Student: What is the starting design, and how does it sit on its target?

The target is the anti-sigma B factor RsbW from an Armatimonadota bacterium, possibly just one domain: MDSTSNGDGTAVELKIPCEPEYVGVARLMILGVASRMSFPYDQVEDLRLAVGEACTSAIGRSRQAGQDKSEITVKCLIQEGKLTIQVSDSVRGSNSEAAKHSGGSEPPEGGEISALLMEILVDEIRTESDPTAGTTVTMVKYLEGS

The starting design is a 74-residue minibinder: SGRDFTYEEFAAIVYRIAAARRRARGVPREEAIAELRRIREMLSELEREASPRSRTPLARIKDLLDQSFARYLQ

This is the structural model for those sequences.
């Protein structure tokens, strides 16, 4: 009510099955959100690709763990000059660390290449994995590269 | 057989693609297409030379390029 209590931002949330055919729905949500925020076209495409990669990675983890009925949650926090996107799954016992690099002499495994691709597409990225709660990938993009 | 690529080598390729994407907004279309094709040709050659472990991530990087530049590469 008070005009000084700023709206910190709008939150939009989408839940989809851990199935490849629904990844396009997440991309459409990001297209709409990022376009409304006046991101340049190439940055909107970057965000669509990043969300798609995060979703695909979650699906890969789900299948490796035999948990095909898991869900993916995509949350967007829309703030002035900043879009935060979180992609979460509920896959337990992810084994993504099995591809540990040894001084960079070996090629990255699927999970690590996904992180690399997302890292290029957004300004900040953080991945948090919990064997009992799943994995959350948090990505941030600033408007105008601020 | 085949060549193994390091994380740093994959990162350099992806960063080059990102830089090419940014520059495409500021150059003539023909110049942007030429750079994208050159990177794609390089990726195809590296993919052919890569060990099985390195071929999969190279294919994913190539898909990133194709998707991000679909309107130019088609």
């Amino acid at each position: 009510m008070d005009s000084t209590s700023n709206g910190d931002g709008t939150a939009v949330e989408l839940k989809i099955p851990c199935e490849p055919e629904y990844v396009g729905v997440a991309r459409l949500m990001i297209l709409g959100v990022a376009s409304r925020m006046s991101f340049p076209y190439d940055q909107v495409e970057d965000l669509r690709l990043a969300v798609g990669e995060a979703c695909t990675s979650a699906i890969g983890r789900s299948r490796q763990a035999g948990q095909d009925k898991s869900e993916i949650t995509v949350k967007c926090l829309i703030q002035e000059g900043k879009l935060t996107i979180q992609v979460s799954d509920s896959v337990r016992g992810s084994n993504s660390e099995a591809a540990k690099h040894s001084g960079g002499s070996e090629p990255p495994e699927g999970g690590e290449i996904s992180a690399l691709l997302m890292e290029i597409l957004v300004d900040e990225i953080r991945t948090e994995s919990d064997p009992t709660a799943g994995t959350t990938v948090t990505m941030v993009k600033y408007l105008e590269g601020s | 057989s085949g060549r193994d690529f390091t994380y740093e080598e994959f990162a350099a390729i992806v960063y080059r693609i990102a830089a090419a994407r940014r520059r495409a907004r500021g150059v003539p279309r023909e110049e942007a297409i030429a750079e994208l094709r050159r990177i794609r040709e390089m990726l195809s050659e590296l993919e052919r030379e890569a060990s099985p472990r390195s071929r999969t991530p190279l294919a994913r990087i190539k898909d990133l390029l194709d998707q991000s530049f679909a309107r130019y590469l088609q």

Tutor: Its first and third helices lie against a helical surface of the target that includes Asp46, Leu49, Glu53 and Ile113 to Leu121, and they also reach the target loop around Pro107 and Pro108. Every structure and effect here is a prediction, with no binding measurements behind it.

Student: Binder Phe10, in the first helix, rests on those two prolines. What does Phe10 to Tyr do?

Tutor: It is predicted to destabilize the complex. No reliable pose emerges, so I can only suggest that the added hydroxyl suits this nonpolar spot poorly.

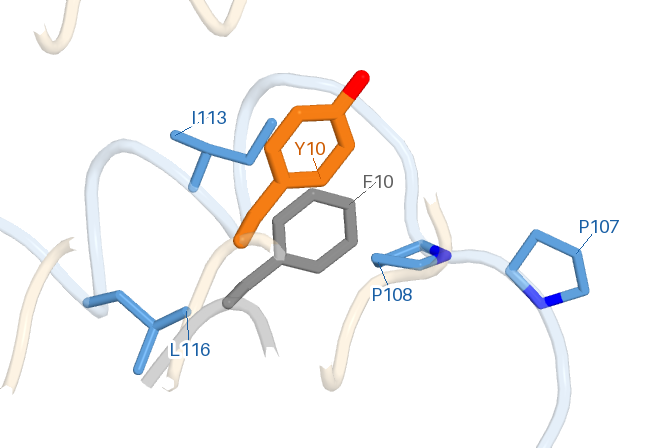
Phe10 to Tyr near target Pro107 and Pro108, with the old side chain gray, the new one orange and target residues blue. The close-ups each come from a single predicted structure, whose polar contacts are dashed; the text follows the consensus of the predictions, so the two can differ.

Student: One turn along, binder Val14 touches target Leu116 and Ile120. What about Val14 to Met?

Tutor: That variant is predicted to bind worse, and its placement is uncertain. Methionine may be too long for the space.

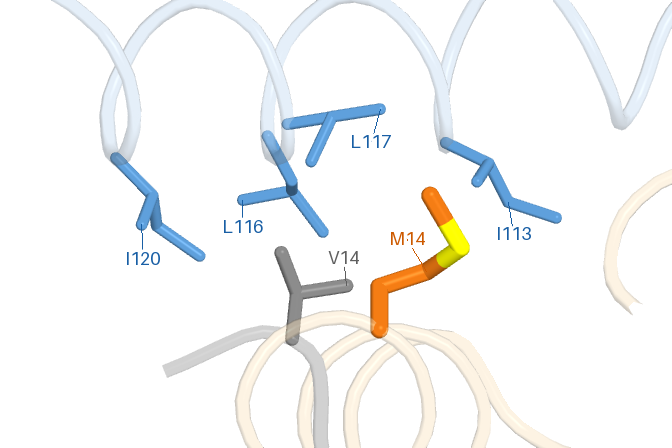
Val14 to Met beside target Leu116, Leu117 and Ile120.

Student: Further along that helix, Arg21 forms a salt bridge with target Asp46. And Arg21 to Met?

Tutor: Predicted binding is about unchanged. Methionine settles against target Ile120, while binder Arg25 and Ser68 pick up Asp46, which may make up for the lost bridge.

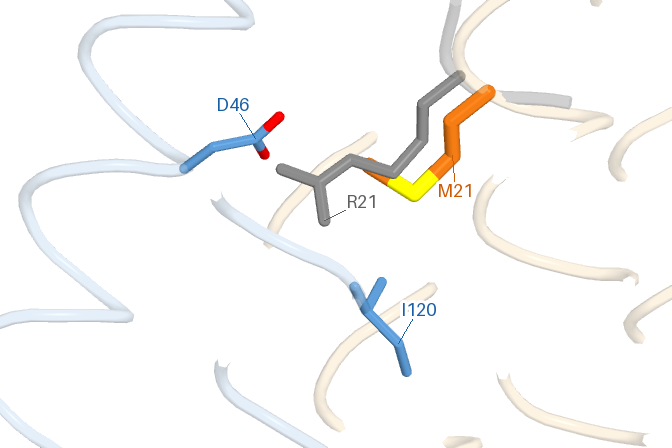
Arg21 to Met near target Asp46 and Ile120, with the old binder laid onto the new pose.

Student: The next step pairs Phe10 to Asp, at the proline contact, with Ser54 to Arg, where the third helix grazes target Pro107.

Tutor: Together they are predicted to destabilize the complex, leaving no trustworthy pose. Putting a charge in place of a packed ring is a plausible cause, but the two mutations cannot be separated.

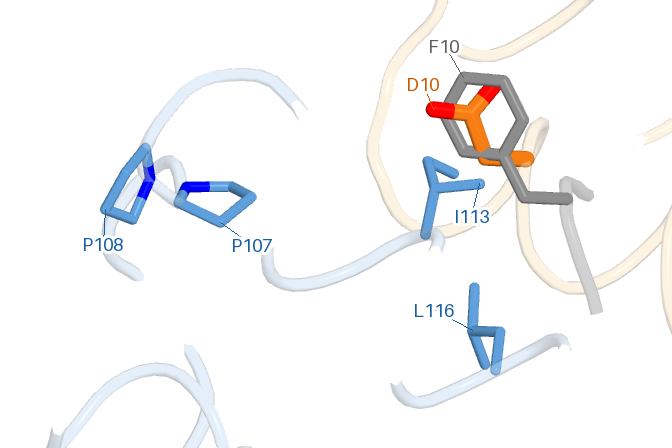
Phe10 to Asp near target Pro107, Pro108, Ile113 and Leu116.

Student: Back at the bridge to target Asp46, how does Arg21 to His fare?

Tutor: It makes little predicted difference. Histidine hydrogen-bonds to Asp46, as does binder Ser68. Arginine seems dispensable here, so the baseline remains the starting design.

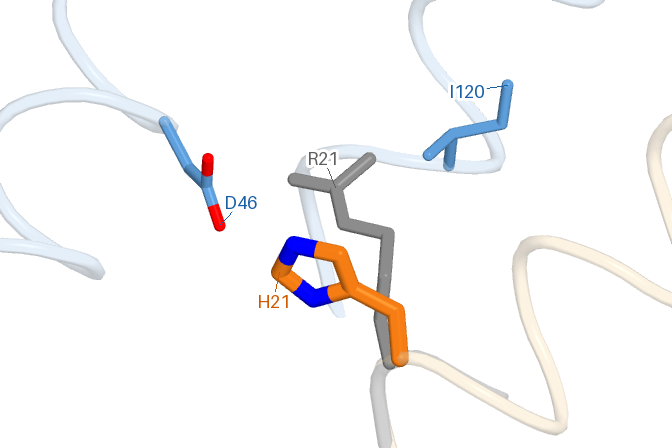
Arg21 to His near target Asp46 and Ile120, with the old binder laid onto the new pose.

Student: Binder Pro57, in the third helix, lies against target Ile113. What comes of Pro57 to Tyr?

Tutor: This is predicted to stabilize the complex, and it becomes the baseline. Tyrosine keeps Ile113 and reaches target Pro108. The larger ring probably fills space beside the loop, and removing proline may also help the helix.

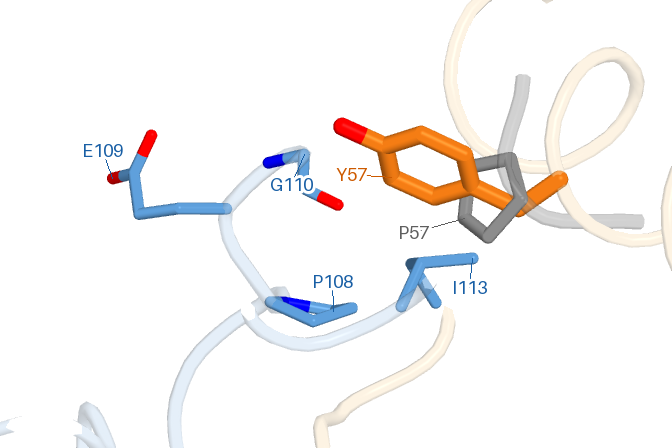
Pro57 to Tyr beside target Pro108, Glu109, Gly110 and Ile113.

Student: Now Asp4 to Gly comes with Gln67 to Ile. In this baseline, Asp4 in the binder's opening loop brushes target Pro107, and Gln67 in the third helix hardly meets target Leu49.

Tutor: The pair is predicted to bind far better, and both are carried forward. Isoleucine packs against Leu49, while glycine only skims target Glu106. Binder Ala11 and Tyr15 also gain contact with target Leu116 and Ile120, respectively. Better nonpolar packing could explain it, as could removing a negative charge near an acidic loop; neither mutation can take sole credit.

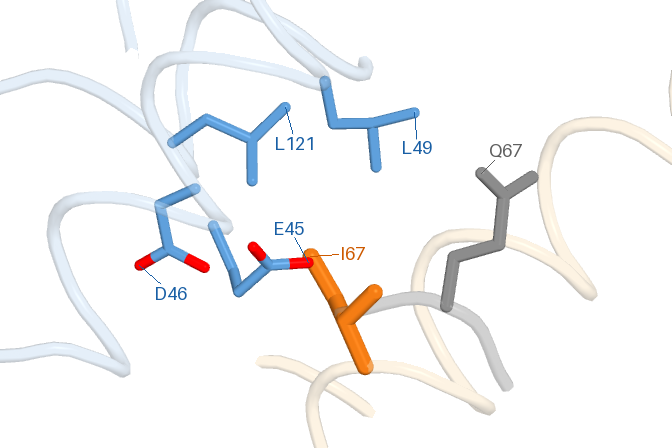
Gln67 to Ile among target Glu45, Asp46, Leu49 and Leu121.

Student: Binder Phe10 now sits on target Pro107 and Ile113. What about Phe10 to Leu?

Tutor: The predicted stability holds roughly level, and phenylalanine stays. Leucine keeps both contacts, suggesting that this position needs a nonpolar side chain more than an aromatic one.

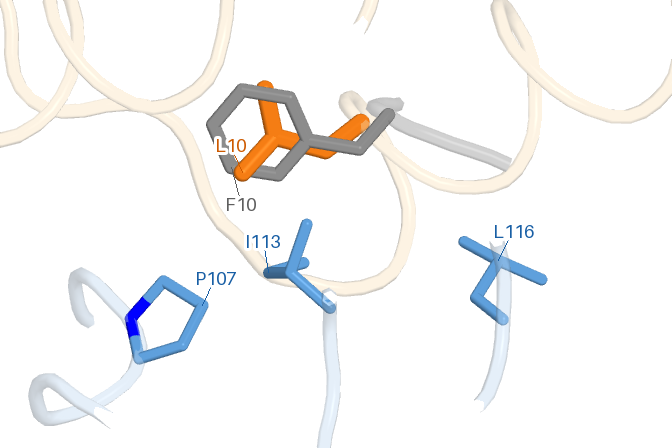
Phe10 to Leu beside target Pro107, Ile113 and Leu116.

Student: Binder Tyr57 now touches target Pro107 and Ile113 and hydrogen-bonds to the backbone from Pro107 to Glu109. Nearby, binder Arg60 makes a salt bridge to target Glu53 and a hydrogen bond to Ser114. What if Tyr57 to Leu comes with Arg60 to Lys?

Tutor: That design is predicted to bind much worse. Leucine still packs, against target Pro108 and Ile113, and lysine keeps the salt bridge, but the hydrogen bonds to the loop and Ser114 disappear at these positions. Either loss, or both, could be responsible.

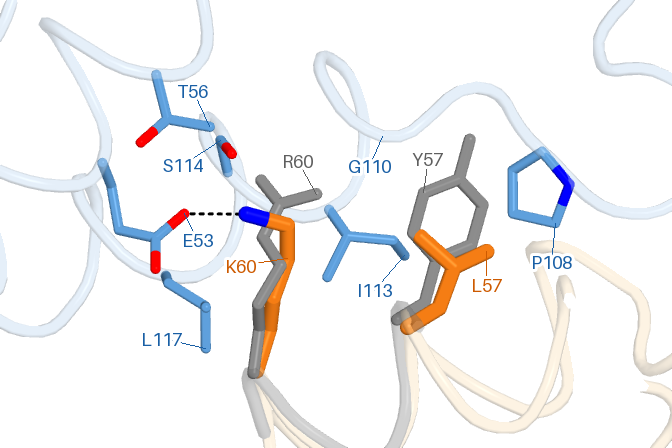
Tyr57 to Leu and Arg60 to Lys near target Glu53, Pro108, Ile113 and Ser114.

Student: In the first helix, Tyr15 covers target Leu116 and Ile120 and hydrogen-bonds to Glu119. Would Tyr15 to Arg pair with that glutamate?

Tutor: The mutation is predicted to destabilize the complex greatly. Arginine scarcely reaches Glu119, the ring's packing is gone, and binder Ala18 loses Ile120. An opposite charge nearby apparently cannot replace that coverage.

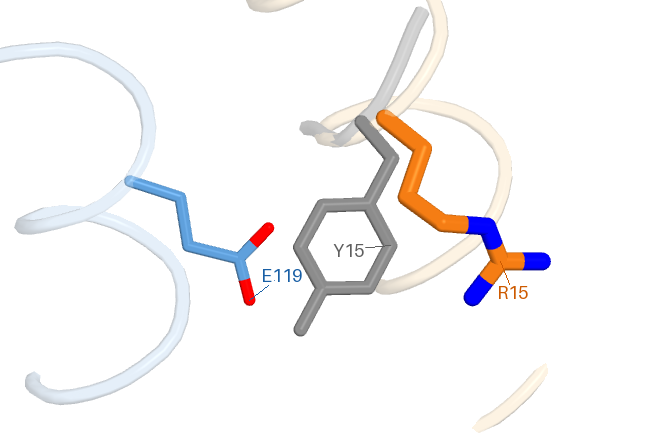
Tyr15 to Arg near target Glu119, with the old binder laid onto the new pose.

Student: What about Tyr57 to Lys alone, where the ring meets the target's loop and Ile113?

Tutor: Much worse binding is predicted, with no dependable pose. Presumably a flexible, charged chain cannot reproduce the ring's packing and backbone bonds.

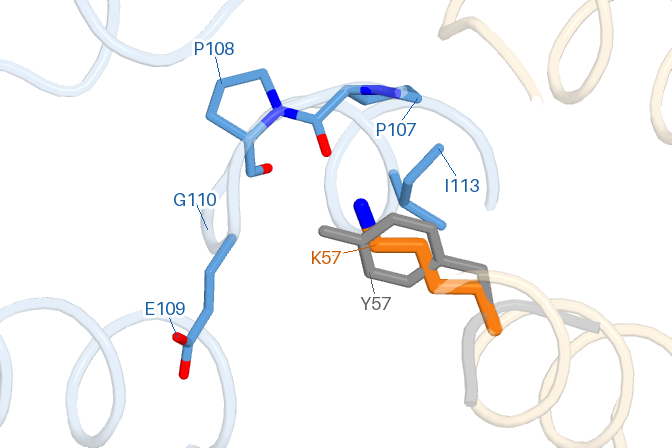
Tyr57 to Lys near target Pro107 to Gly110 and Ile113, with the variant laid onto the earlier design's pose.

Student: And Arg60 to Glu, at the contact with target Glu53 and Ser114?

Tutor: It is predicted to destabilize the complex severely. Both interactions vanish, and the new glutamate sits close to Glu53, so repulsion probably adds to the loss.

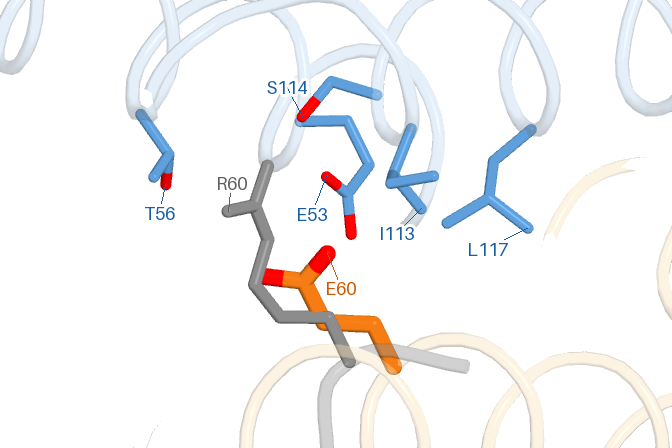
Arg60 to Glu near target Glu53, Thr56 and Ser114.

Student: Binder Leu64, in the third helix, nestles among target Leu49, Leu117, Ile120 and Leu121. What does Leu64 to Lys do?

Tutor: This variant is predicted to bind far worse. Its pose is unresolved, but burying a charge among those nonpolar side chains would likely be costly.

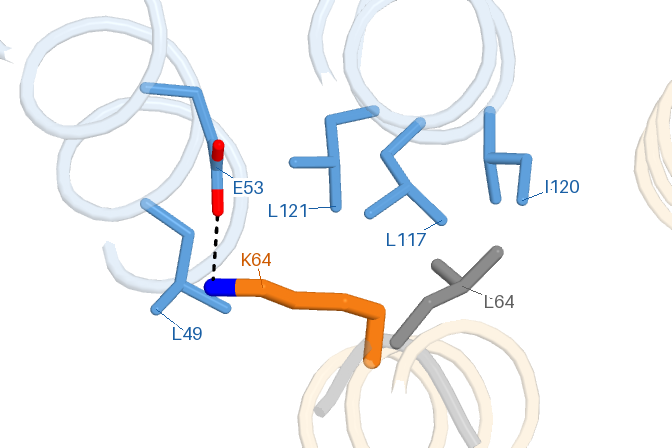
Leu64 to Lys among target Leu49, Leu117, Ile120 and Leu121.

Student: Could Arg60 to His serve the same partners as arginine, target Glu53 and Ser114?

Tutor: Here the prediction is a large destabilization. Histidine hydrogen-bonds to Glu53 and touches target Leu117, but the salt bridge and the Ser114 bond are lost. Arginine's long, charged side chain seems best able to engage both.

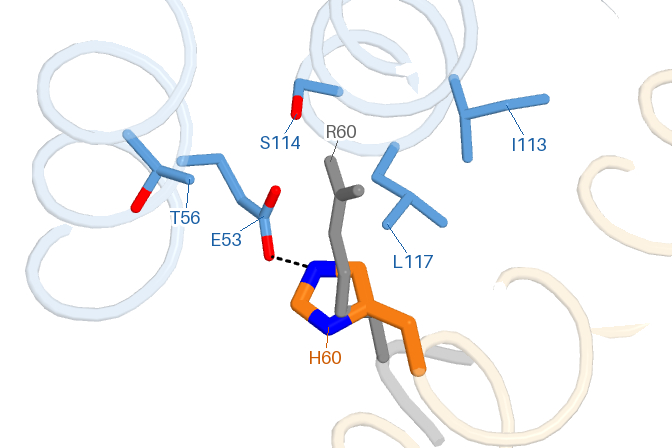
Arg60 to His near target Glu53, Ser114 and Leu117.

Student: Binder Ile67 rests on target Leu49. How about its isomer, Ile67 to Leu?

Tutor: The design is predicted to bind worse. Leucine still meets Leu49, but binder Leu64 loses target Leu117. The different branching may disturb neighbouring packing, though the contacts do not settle this.

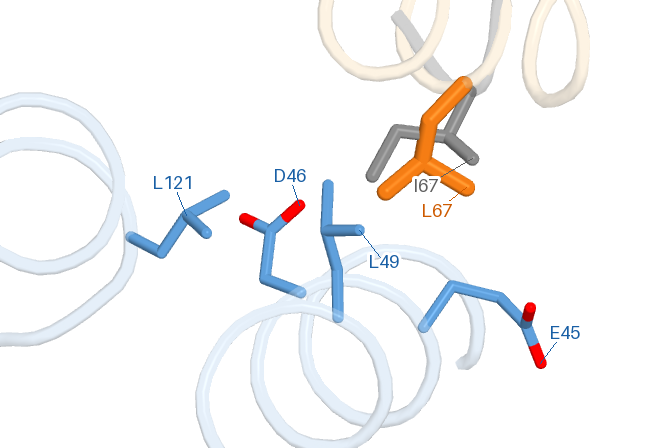
Ile67 to Leu beside target Glu45, Asp46, Leu49 and Leu121.

Student: Early in the first helix, Tyr7 lies across target Glu112 and Leu116. What follows from Tyr7 to Asn?

Tutor: A steep drop in predicted stability. Asparagine keeps Glu112 but loses Leu116, and binder Tyr15 slips off target Ile120. The small polar side chain probably leaves too much of the patch uncovered.

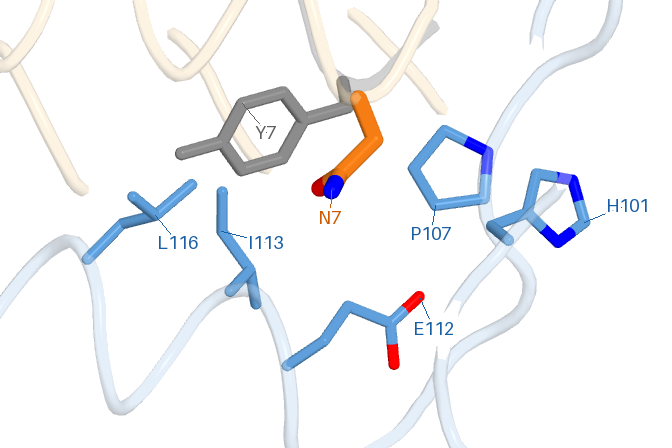
Tyr7 to Asn near target Glu112, Ile113 and Leu116.

Student: And Tyr57 to Thr, swapping one hydroxyl-bearing residue for another against the target's loop and Ile113?

Tutor: It is predicted to bind much worse. Threonine retains only Ile113 and appears too short to reach the loop backbone.

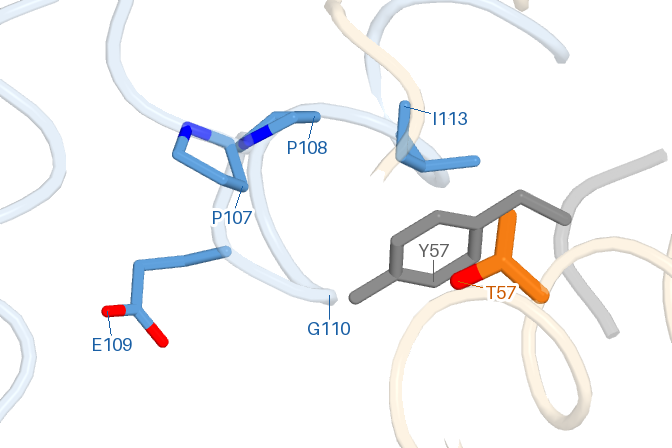
Tyr57 to Thr near target Pro107 to Gly110 and Ile113.

Student: In the binder's opening loop, Gly4 only skims target Glu106. What does Gly4 to Val do?

Tutor: It is predicted to stabilize the complex and is kept. Valine packs against target Pro107, and binder Arg60 gains contact with target Ile113 and a hydrogen bond to the Gly110 backbone, though binder Thr6 leaves the loop. The new nonpolar contact may help seat that loop.

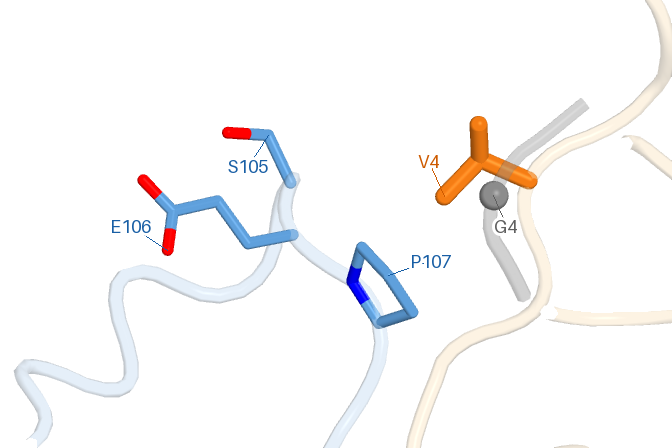
Gly4 to Val beside target Ser105, Glu106 and Pro107.

Student: Which design comes out best overall?

Tutor: The one carrying Asp4 to Val, Pro57 to Tyr and Gln67 to Ile. It is predicted to bind far better than the start, with a confidently modelled interface.

Its sequence is: SGRVFTYEEFAAIVYRIAAARRRARGVPREEAIAELRRIREMLSELEREASPRSRTYLARIKDLLDISFARYLQ

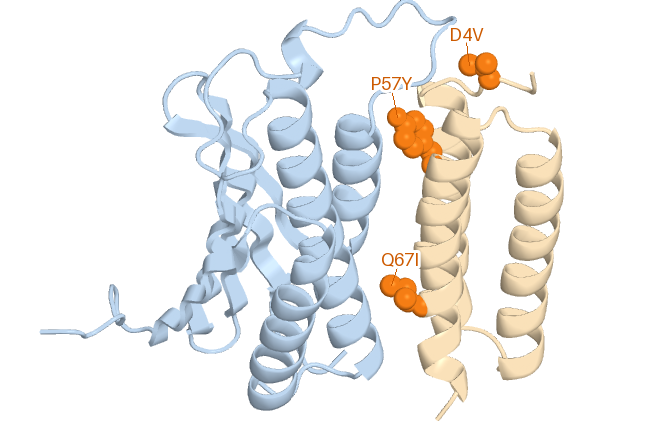
The final complex, with the target pale blue, the binder pale orange and side chains that differ from the start as orange spheres.

Student: So what does this target want from a binder?

Tutor: The predictions favor close nonpolar packing over target Leu49, Leu116, Leu117, Ile120 and Leu121. On the binder, that means tyrosines at 7 and 15, a compact valine at 14, leucine at 64 and isoleucine in preference to leucine at 67. Against the target's proline loop, they favor binder Val4, phenylalanine or leucine at 10, and Tyr57, which both packs and hydrogen-bonds to the backbone. Binder Arg60 is the preferred partner for target Glu53 and Ser114, whereas binder position 21 tolerates methionine or histidine.

They argue against putting charges in place of the packed residues at binder positions 15, 57 and 64, shrinking the tyrosines, adding a hydroxyl at 10 or length at 14, and setting an acidic side chain opposite target Glu53.